# Nanobody variants against a DUF1579 domain-containing protein

A phenylalanine, set in a strand among largely nonpolar residues, is the landmark of the site examined here on a DUF1579 domain-containing protein from an Acidobacteriota bacterium. The site also includes loops bearing methionine, proline and several polar and charged side chains. All structures and binding effects were computed, not measured, and may be mistaken.

Target sequence: MQMPMPKTAGAQSDAQKAFEKLKSLAGTWQGSVMGIPVQTTIRVTSRGNAILHEVTSSGMPDNPITMIYVDGDRLLLTHYCDSGNRPRMEGKFSPDGNSVEFTLFDITGNTEKGFMNRIAFTIVDANHHNEESTFMLPGNKSFRAGGVLQRTK

Starting nanobody (VHH): EVQLVESGGGLVRAGGSLRLSCAASLRSRFTSDMYVGWFRQDPGKEREFVAAIDFRNGKTSYPDSVKGRFTISKDNARNAVYLQMNNLKPEDTAVYYCAVVDIAGSSYPIYRYWGQGTQVTVSS

Predicted starting complex, target first:
């Protein structure tokens, strides 16, 4: 059993450490989700204060975006859904330090058609990571989707 | 659940045209909250995106390889989606599939329902 990491009285919170680790995903990525080739870009922007995640080739006429940022000691994510809702999530490191899991704490907009309530990023190595999302659907149902992405730039 | 049936494939000479149809069967309907797409697959390769239409606003999307030659459209009265393919080339030879996204809000499109496919063969 790994010892729990004590809270650090220093320059960098656990949220900031996770955010810095997610910055390592900056680049262009290609993968497959449910048999469909996809491309994404992840950019560090706002002078290092935000991460912009955008699907750039997905077979859809339009693309959703996701912003990741730190607010105090919290790592936060806002997803801009094509259904017209904006789930906000808080991220936590996995116990092994290789994944960051975001879970819903707030949402605005129309949720009648469903919404994303979880997304996890798993860093495999410099050129591979996994993204997995969970969606809540009408009728108290849920759906999980994701896949491995390989760096192309 | 949506069941999809493609039709309109066949053998055509280079430079020719075909129109593919995708119909929802078993009294299923294409609804305004759907995205409908066409994909194609060469033997031994992953599926390639060819065209998509957003039923809410009519916006369409195409890769450069078919832009200007292929047109996706919908016909609500016939409960169908079409792919008009003009100026066909031998490299357009593939099995063509239509598919529907039924889950919005994903970071990726989730095409959960697929037809059986229709063969298009373009001869030199």
């Amino acid at each position: 059993m790994q010892m729990p990491m004590p809270k650090t009285a220093g320059a960098q919170s656990d949220a900031q450490k996770a955010f810095e680790k997610l910055k390592s995903l900056a680049g262009t990525w290609q993968g497959s989700v449910m048999g469909i080739p996809v491309q994404t870009t992840i950019r560090v922007t706002s002078r290092g204060n935000a991460i912009l995640h955008e699907v750039t080739s997905s077979g859809m006429p339009d693309n959703p975006i996701t912003m990741i940022y730190v607010d105090g000691d919290r790592l936060l994510l806002t997803h801009y859904c094509d259904s017209g809702n904006r789930p906000r999530m808080e991220g936590k490191f996995s116990p092994d330090g290789n994944s960051v899991e975001f879970t819903l704490f707030d949402i605005t907009g129309n949720t009648e058609k469903g919404f994303m309530n979880r997304i996890a990023f798993t860093i495999v190595d410099a050129n591979h990571h996994n993204e997995e999302s969970t969606f809540m659907l009408p009728g108290n149902k849920s759906f999980r989707a994701g896949g491995v992405l390989q760096r192309t730039k | 659940e949506v069941q999809l049936v493609e039709s309109g494939g066949g053998l055509v000479r280079a430079g020719g045209s075909l129109r593919l149809s995708c119909a929802a069967s078993l009294r299923s309907r294409f609804t305004s909250d759907m995205y409908v797409g066409w994909f194609r697959q060469d033997p031994g390769k992953e599926r390639e995106f060819v065209a998509a239409i957003d039923f809410r606003n009519g916006k369409t999307s195409y890769p450069d390889s078919v832009k200007g030659r292929f047109t996706i459209s919908k016909d609500n009265a016939r409960n169908a989606v079409y792919l008009q393919m003009n100026n066909l080339k031998p490299e357009d030879t593939a099995v063509y599939y239509c598919a529907v996204v039924d889950i919005a809000g994903s970071s990726y499109p989730i095409y959960r329902y697929w037809g059986q496919g229709t063969q298009v063969t373009v001869s030199s």

Residues are numbered sequentially along each chain, without an antibody numbering scheme. All mutations were in the nanobody, and each variant was made from and compared with the running best. At first this was the starting design, which could not be placed reliably on the target.

## 1. Tyr35Phe/Ile53Arg/Ser106Arg

This variant removed a hydroxyl from CDR1 and put arginines into CDR2 and CDR3, at positions with no established contacts. It was less likely to bind, by the model. Its placement remained uncertain, so no interaction could explain the decline.

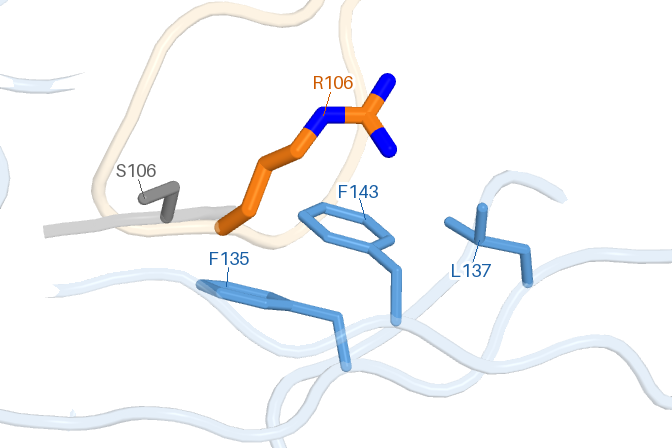
Ser106Arg is shown near target Phe135, Leu137 and Phe143, with the old side chain gray, the new one orange and target residues blue. These views use one predicted model apiece and draw its polar contacts as dashes; the text goes by what most predictions agree on, which may be fewer bonds.

## 2. Tyr111Phe/Arg112Ser

Two CDR3 neighbors without known partners lost a hydroxyl and a positive charge, respectively. The modelled interface deteriorated. The variant found no dependable pose, and the cost could not be assigned to either mutation.

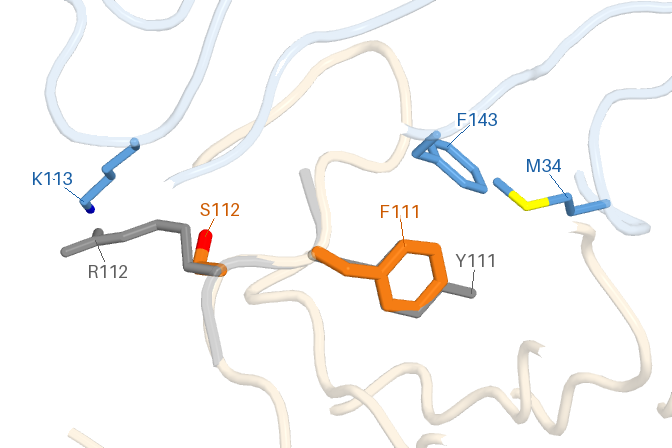
Tyr111Phe/Arg112Ser is shown with target Met34, Lys113 and Phe143, the old binder overlaid on the new pose.

## 3. Asp33Trp/Tyr35Met

In CDR1, whose contacts were undefined, a large aromatic replaced an acid and a flexible methionine replaced a tyrosine. The result was expected to be a weaker binder. With the complex still unresolved, the reason was unclear.

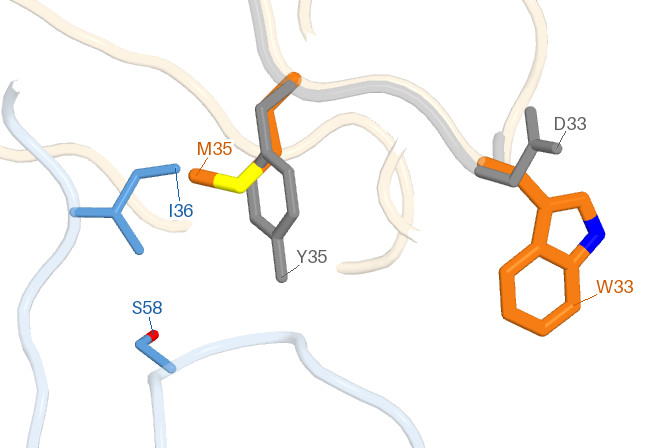
Asp33Trp/Tyr35Met is shown with target Ile36 and Ser58, the old binder overlaid on the new pose.

## 4. Ala104Val/Tyr111Lys

CDR3 received a branched side chain at position 104 and a positive charge at 111, neither of which had an assigned contact. By the model, binding became less likely. Neither new residue could be located with confidence against the target.

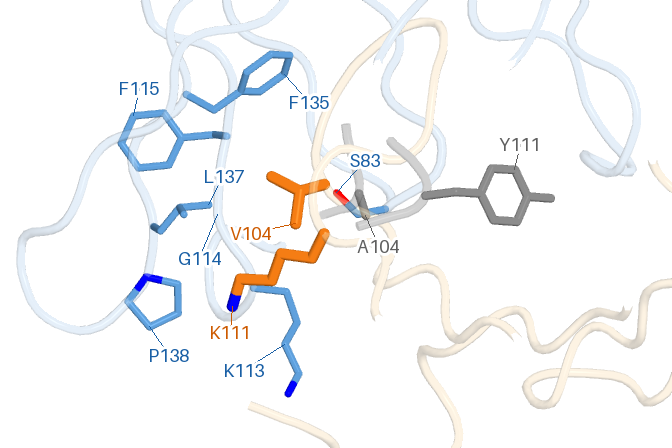
Ala104Val/Tyr111Lys is shown with target Ser83, Lys113, Phe135 and Leu137.

## 5. Thr60Met/Ser106Ile/Tyr108Lys

Small hydroxyl-bearing residues in CDR2 and CDR3 became larger and nonpolar, while Tyr108 in CDR3 became a lysine. None had a known partner. A weaker binder was predicted, again without a settled orientation to account for it.

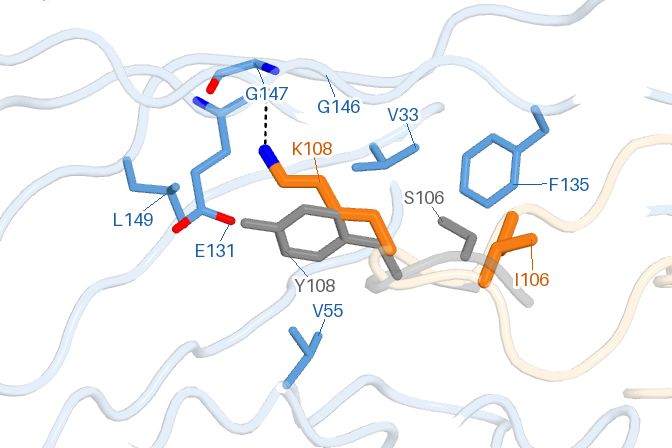
Ser106Ile and Tyr108Lys are shown with target Val33, Val55, Glu131 and Phe135.

## 6. Ser106Val/Tyr108Ala/Tyr111His

Within the unplaced CDR3, a serine became valine and two tyrosines gave way to smaller residues. The modelled interface worsened. No trustworthy contacts emerged, leaving the individual effects unknown.

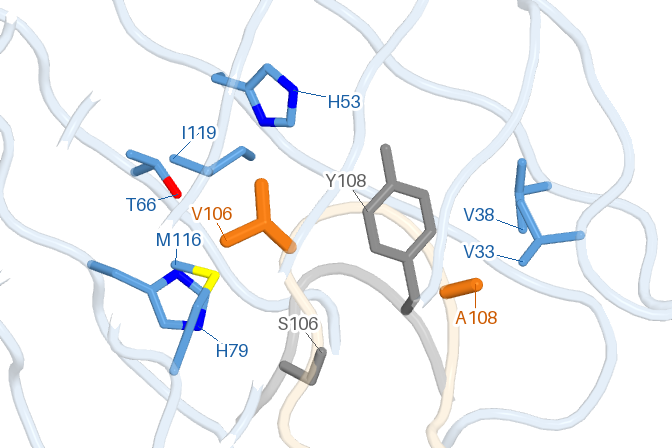
Ser106Val and Tyr108Ala are shown with target Val33, Val38, His79 and Met116, the old binder overlaid on the new pose.

## 7. Tyr108His/Tyr111Lys

The same two CDR3 tyrosines, still lacking defined contacts, were exchanged for a smaller polar ring and a charged chain. The model rated this variant less likely to bind. Its position on the target was too uncertain to suggest why.

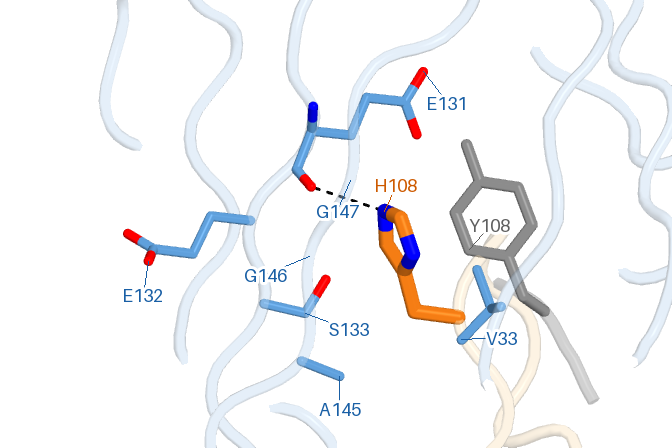
Tyr108His is shown with target Val33, Glu131, Ser133 and Ala145.

## 8. Tyr35Leu/Ala52Pro/Ile110Thr

This variant removed a CDR1 ring, constrained the CDR2 backbone with proline and made a CDR3 position more polar. The original residues had no reliable contacts. Binding was expected to weaken, and the pose stayed indeterminate, offering no explanation.

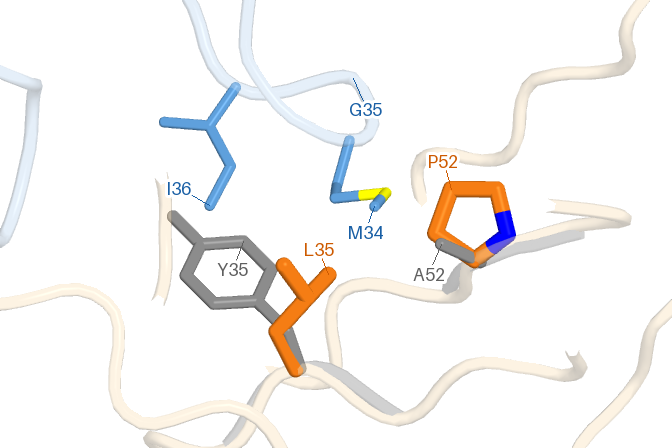
Tyr35Leu and Ala52Pro are shown with target Met34, Gly35 and Ile36, the old binder overlaid on the new pose.

## 9. Val101Ser/Ser106Thr/Tyr108Val

Three CDR3 residues without established partners changed: valine became serine, serine gained a methyl group, and tyrosine became a compact valine. The modelled interface improved, and this variant became the running best.

Contacts could now be assigned. Binder Thr106 rested against target Phe135, and Val108 lay against target Val33 and Met60, whereas Ser101 had no consistent partner. Short, branched side chains plausibly suited this nonpolar surface. Branching at 106 was evidently not enough, since isoleucine and valine had appeared there in variants that fared worse, and none of the three mutations was tested alone.

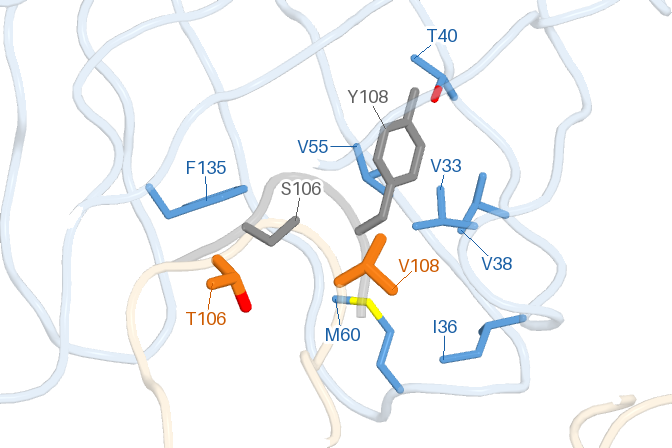
Ser106Thr and Tyr108Val are shown with target Val33, Ile36, Met60 and Phe135.

## 10. Asp102Leu/Ala104Asn

In CDR3, Asp102 had only grazed target Lys113. Ala104 had touched target Ser83 and shared a backbone-to-backbone hydrogen bond with Lys113. With leucine and asparagine in their places, the design was expected to be a much stronger binder and became the running best.

Asn104 hydrogen-bonded to the Lys113 backbone and lay against target Leu137, while Leu102 made no persistent contact. Binder Ile103 moved from Leu137 to target Asp82, Gly105 gained a backbone hydrogen bond to target Ser83, and Ser61 in CDR2 met target Pro61. A neutral amide suits an exposed backbone, and removing an acid may have eased the approach to Asp82. The gain probably involved a reseating of CDR3 and could not be divided between the mutations.

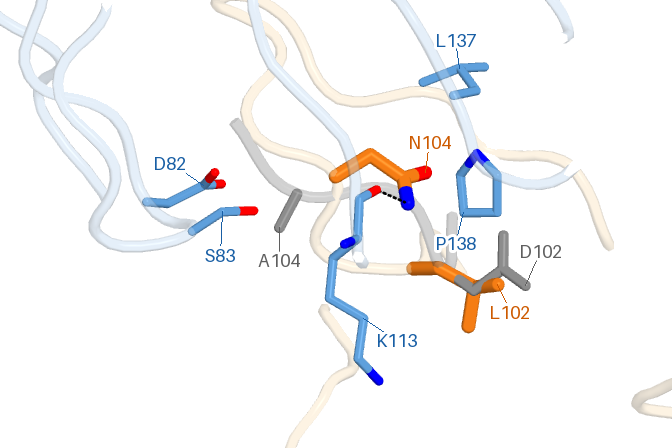
Asp102Leu/Ala104Asn is shown with target Asp82, Ser83, Lys113 and Leu137.

## 11. Tyr35Asp/Thr60Glu/Asn104Glu

Acids were placed in all three CDRs. Binder Tyr35 had covered target Met60, Pro61 and Asp82 and hydrogen-bonded to Asp82. Thr60 had brushed Pro61, and Asn104 had engaged target Lys113 and Leu137. The variant was far less likely to bind, by the model.

It no longer had a defined pose. Aspartate at 35 would forfeit the ring's packing and could repel Asp82, although either glutamate might also have contributed.

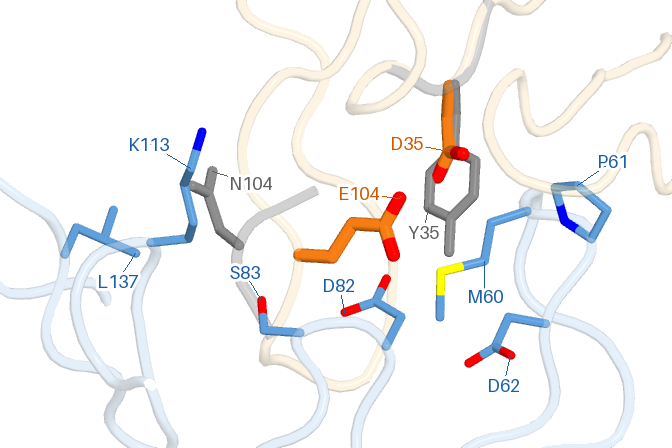
Tyr35Asp and Asn104Glu are shown with target Met60, Pro61, Asp82 and Lys113, the variant overlaid on the earlier pose.

## 12. Tyr35Gly/Gly105Arg/Thr106Ser

These mutations removed the Tyr35 ring from target Met60, Pro61 and Asp82, added bulk where the Gly105 backbone bonded to target Asp82 and Ser83, and trimmed Thr106 where it met target Phe135. The modelled interface deteriorated sharply.

The nanobody could no longer be placed reliably. Lost packing at 35 and 106 and crowding at 105 were all plausible causes.

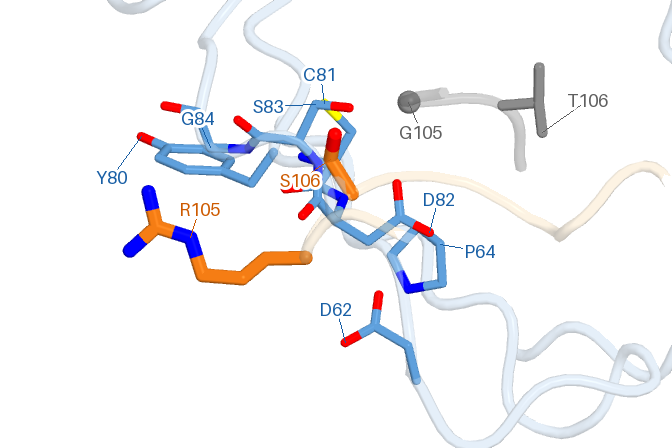
Gly105Arg and Thr106Ser are shown with target Cys81, Asp82 and Ser83, the variant overlaid on the earlier pose.

## 13. Phe55Trp/Asn57Asp

An aromatic was enlarged and a charge added at two CDR2 positions that had no regular contact with the target. Predicted binding was essentially unchanged, and the running best was retained. Trp55 and Asp57 also stayed clear of the target, which probably explained the tolerance.

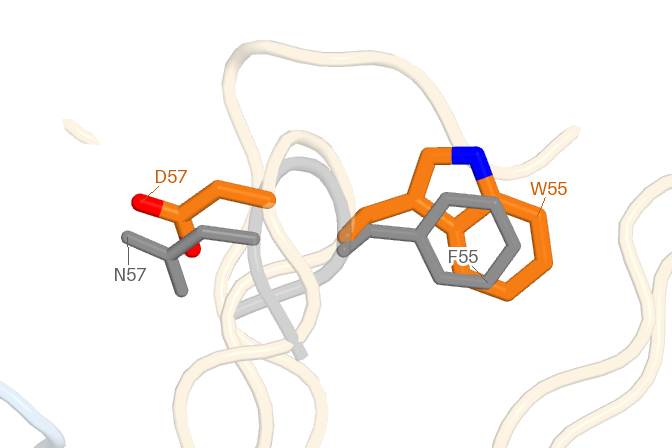
Phe55Trp/Asn57Asp is shown, with no target residue near enough to be drawn.

## 14. Ile103Leu/Gly105Leu/Pro109Gly

In CDR3, Ile103 had leaned on target Asp82, Gly105 had bonded through its backbone to Asp82 and Ser83, and Pro109 had fitted against target Ser58, Gly59 and Met60. Two leucines and a glycine in their places gave what was expected to be a far weaker binder.

No dependable pose survived. Leucine, like arginine before it, may have obstructed the close backbone approach at 105, while glycine at 109 would remove both a packing surface and a restraint on the loop.

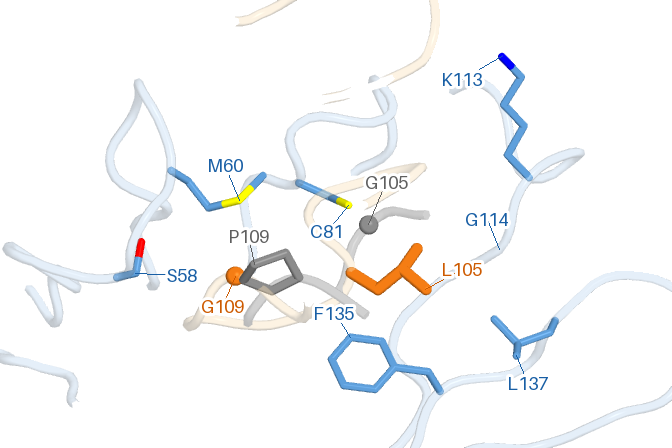
Gly105Leu and Pro109Gly are shown with target Ser58, Met60, Cys81 and Lys113.

## 15. Ser61Asp/Ser107Ile/Pro109Thr

Binder Ser61 in CDR2, which had touched target Pro61, became acidic. In CDR3, isoleucine replaced Ser107, which had skimmed target Val55, Ser58, Met60, Pro64, His79 and Phe135, and threonine replaced the proline lying along target Ser58 to Met60. By the model, the likelihood of binding fell steeply.

The placement became uncertain. Position 107 may have been too enclosed for a larger residue, but the lost proline and added charge were also possible causes.

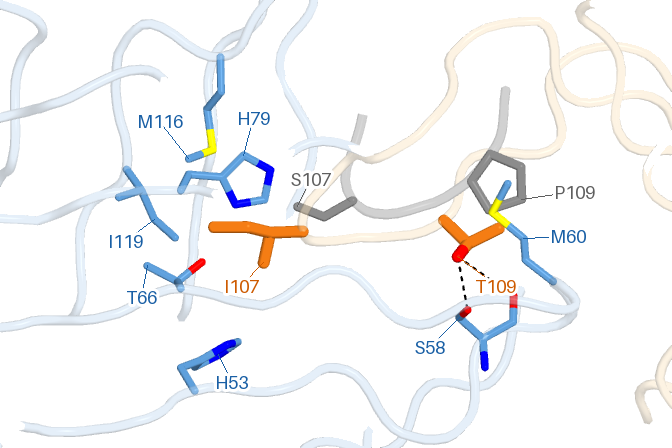
Ser107Ile and Pro109Thr are shown with target Ser58, Met60, His79 and Met116.

## 16. Lys59Ile/Asn104Ile/Ser107Tyr

Isoleucines replaced CDR2 Lys59, which had rested on target Pro61, and Asn104, which had bonded to the target Lys113 backbone and touched Leu137. Tyrosine replaced Ser107, with its light contacts around target Val55 and His79. The modelled interface became much worse.

Ile59 scarcely reached Pro61. Ile104 lay against Lys113 and Leu137 but lacked the hydrogen bond, and Tyr107 pressed on target Val55, Pro64 and His79. The added packing apparently did not offset the lost interactions, or the ring was itself too bulky.

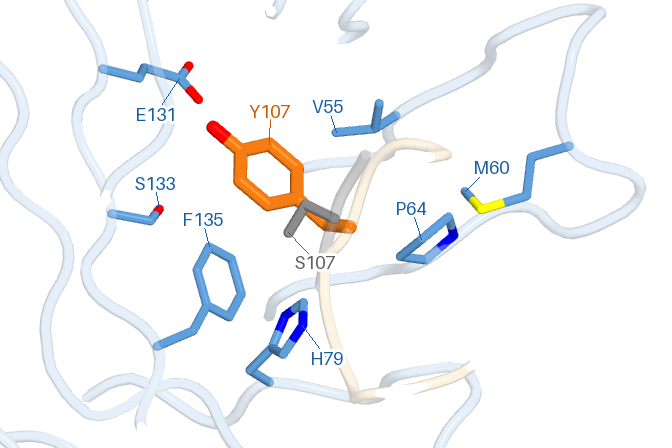
Ser107Tyr is shown with target Val55, Pro64, His79 and Phe135.

## 17. Ile103Leu/Val108Tyr

Ile103, beside target Asp82, became its isomer leucine. Val108, which in the running best lay against target Val33 and Ile36, reverted to tyrosine. A much weaker binder was predicted.

Leu103 kept the Asp82 contact. Tyr108 touched target Val33, Phe135 and Ala145 and hydrogen-bonded to Glu131. Elsewhere, binder Tyr35 lost its hydrogen bond to Asp82, binder Ser61 left Pro61 to bond with the target Ser58 backbone, and framework Phe49 also met Ser58. The larger ring probably displaced the nanobody, gaining local contacts at the expense of the overall fit, though an effect of Leu103 was not excluded.

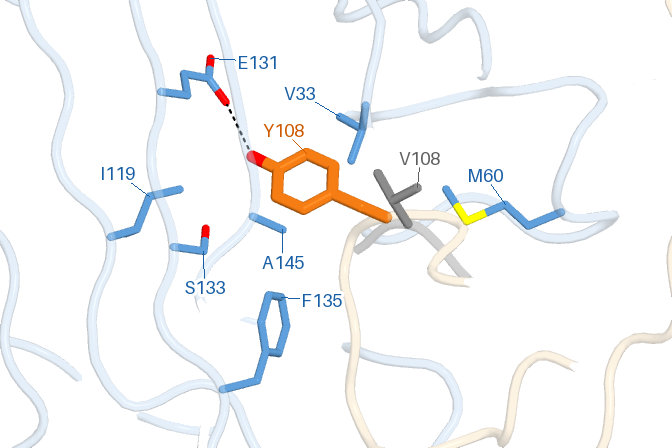
Val108Tyr is shown with target Val33, Glu131, Phe135 and Ala145.

## The resulting design and the target's preferences

Variant 10 was the best overall, carrying Val101Ser/Asp102Leu/Ala104Asn/Ser106Thr/Tyr108Val. It was far more likely to bind than the starting design, by the model, although its interface was predicted with only moderate confidence.

Final nanobody: EVQLVESGGGLVRAGGSLRLSCAASLRSRFTSDMYVGWFRQDPGKEREFVAAIDFRNGKTSYPDSVKGRFTISKDNARNAVYLQMNNLKPEDTAVYYCAVSLINGTSVPIYRYWGQGTQVTVSS

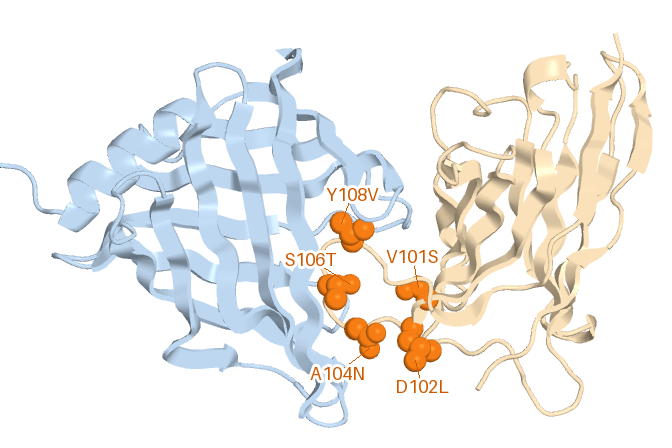
The final complex is shown with the target pale blue, the binder pale orange and side chains that differ from the start as orange spheres.

The predictions favored a CDR3 with compact side chains against the target's nonpolar strands: Thr106 on Phe135, Val108 on Val33 and Ile36, and Ile110 on Phe143. At the target's loops, they favored a neutral amide at 104 for the Lys113 backbone, glycine at 105 for Asp82 and Ser83, and proline at 109 against Ser58 to Met60. Binder Tyr35 and Tyr111 each combined ring packing with a hydrogen bond, to target Asp82 and the Gly59 backbone, respectively. Binder Asp33 formed a salt bridge with target Lys113, while Lys59 and Ser61 rested on target Pro61.

Because mutations were always tested in groups, these preferences remained inferences. The predictions argued against bulk at 105, 107 and 108, against replacing Tyr35 or Pro109, and against new acids facing target Pro61 and Asp82. They favored small side chains that fit closely and preserved the backbone hydrogen bonds over larger ones that simply reached more of the target.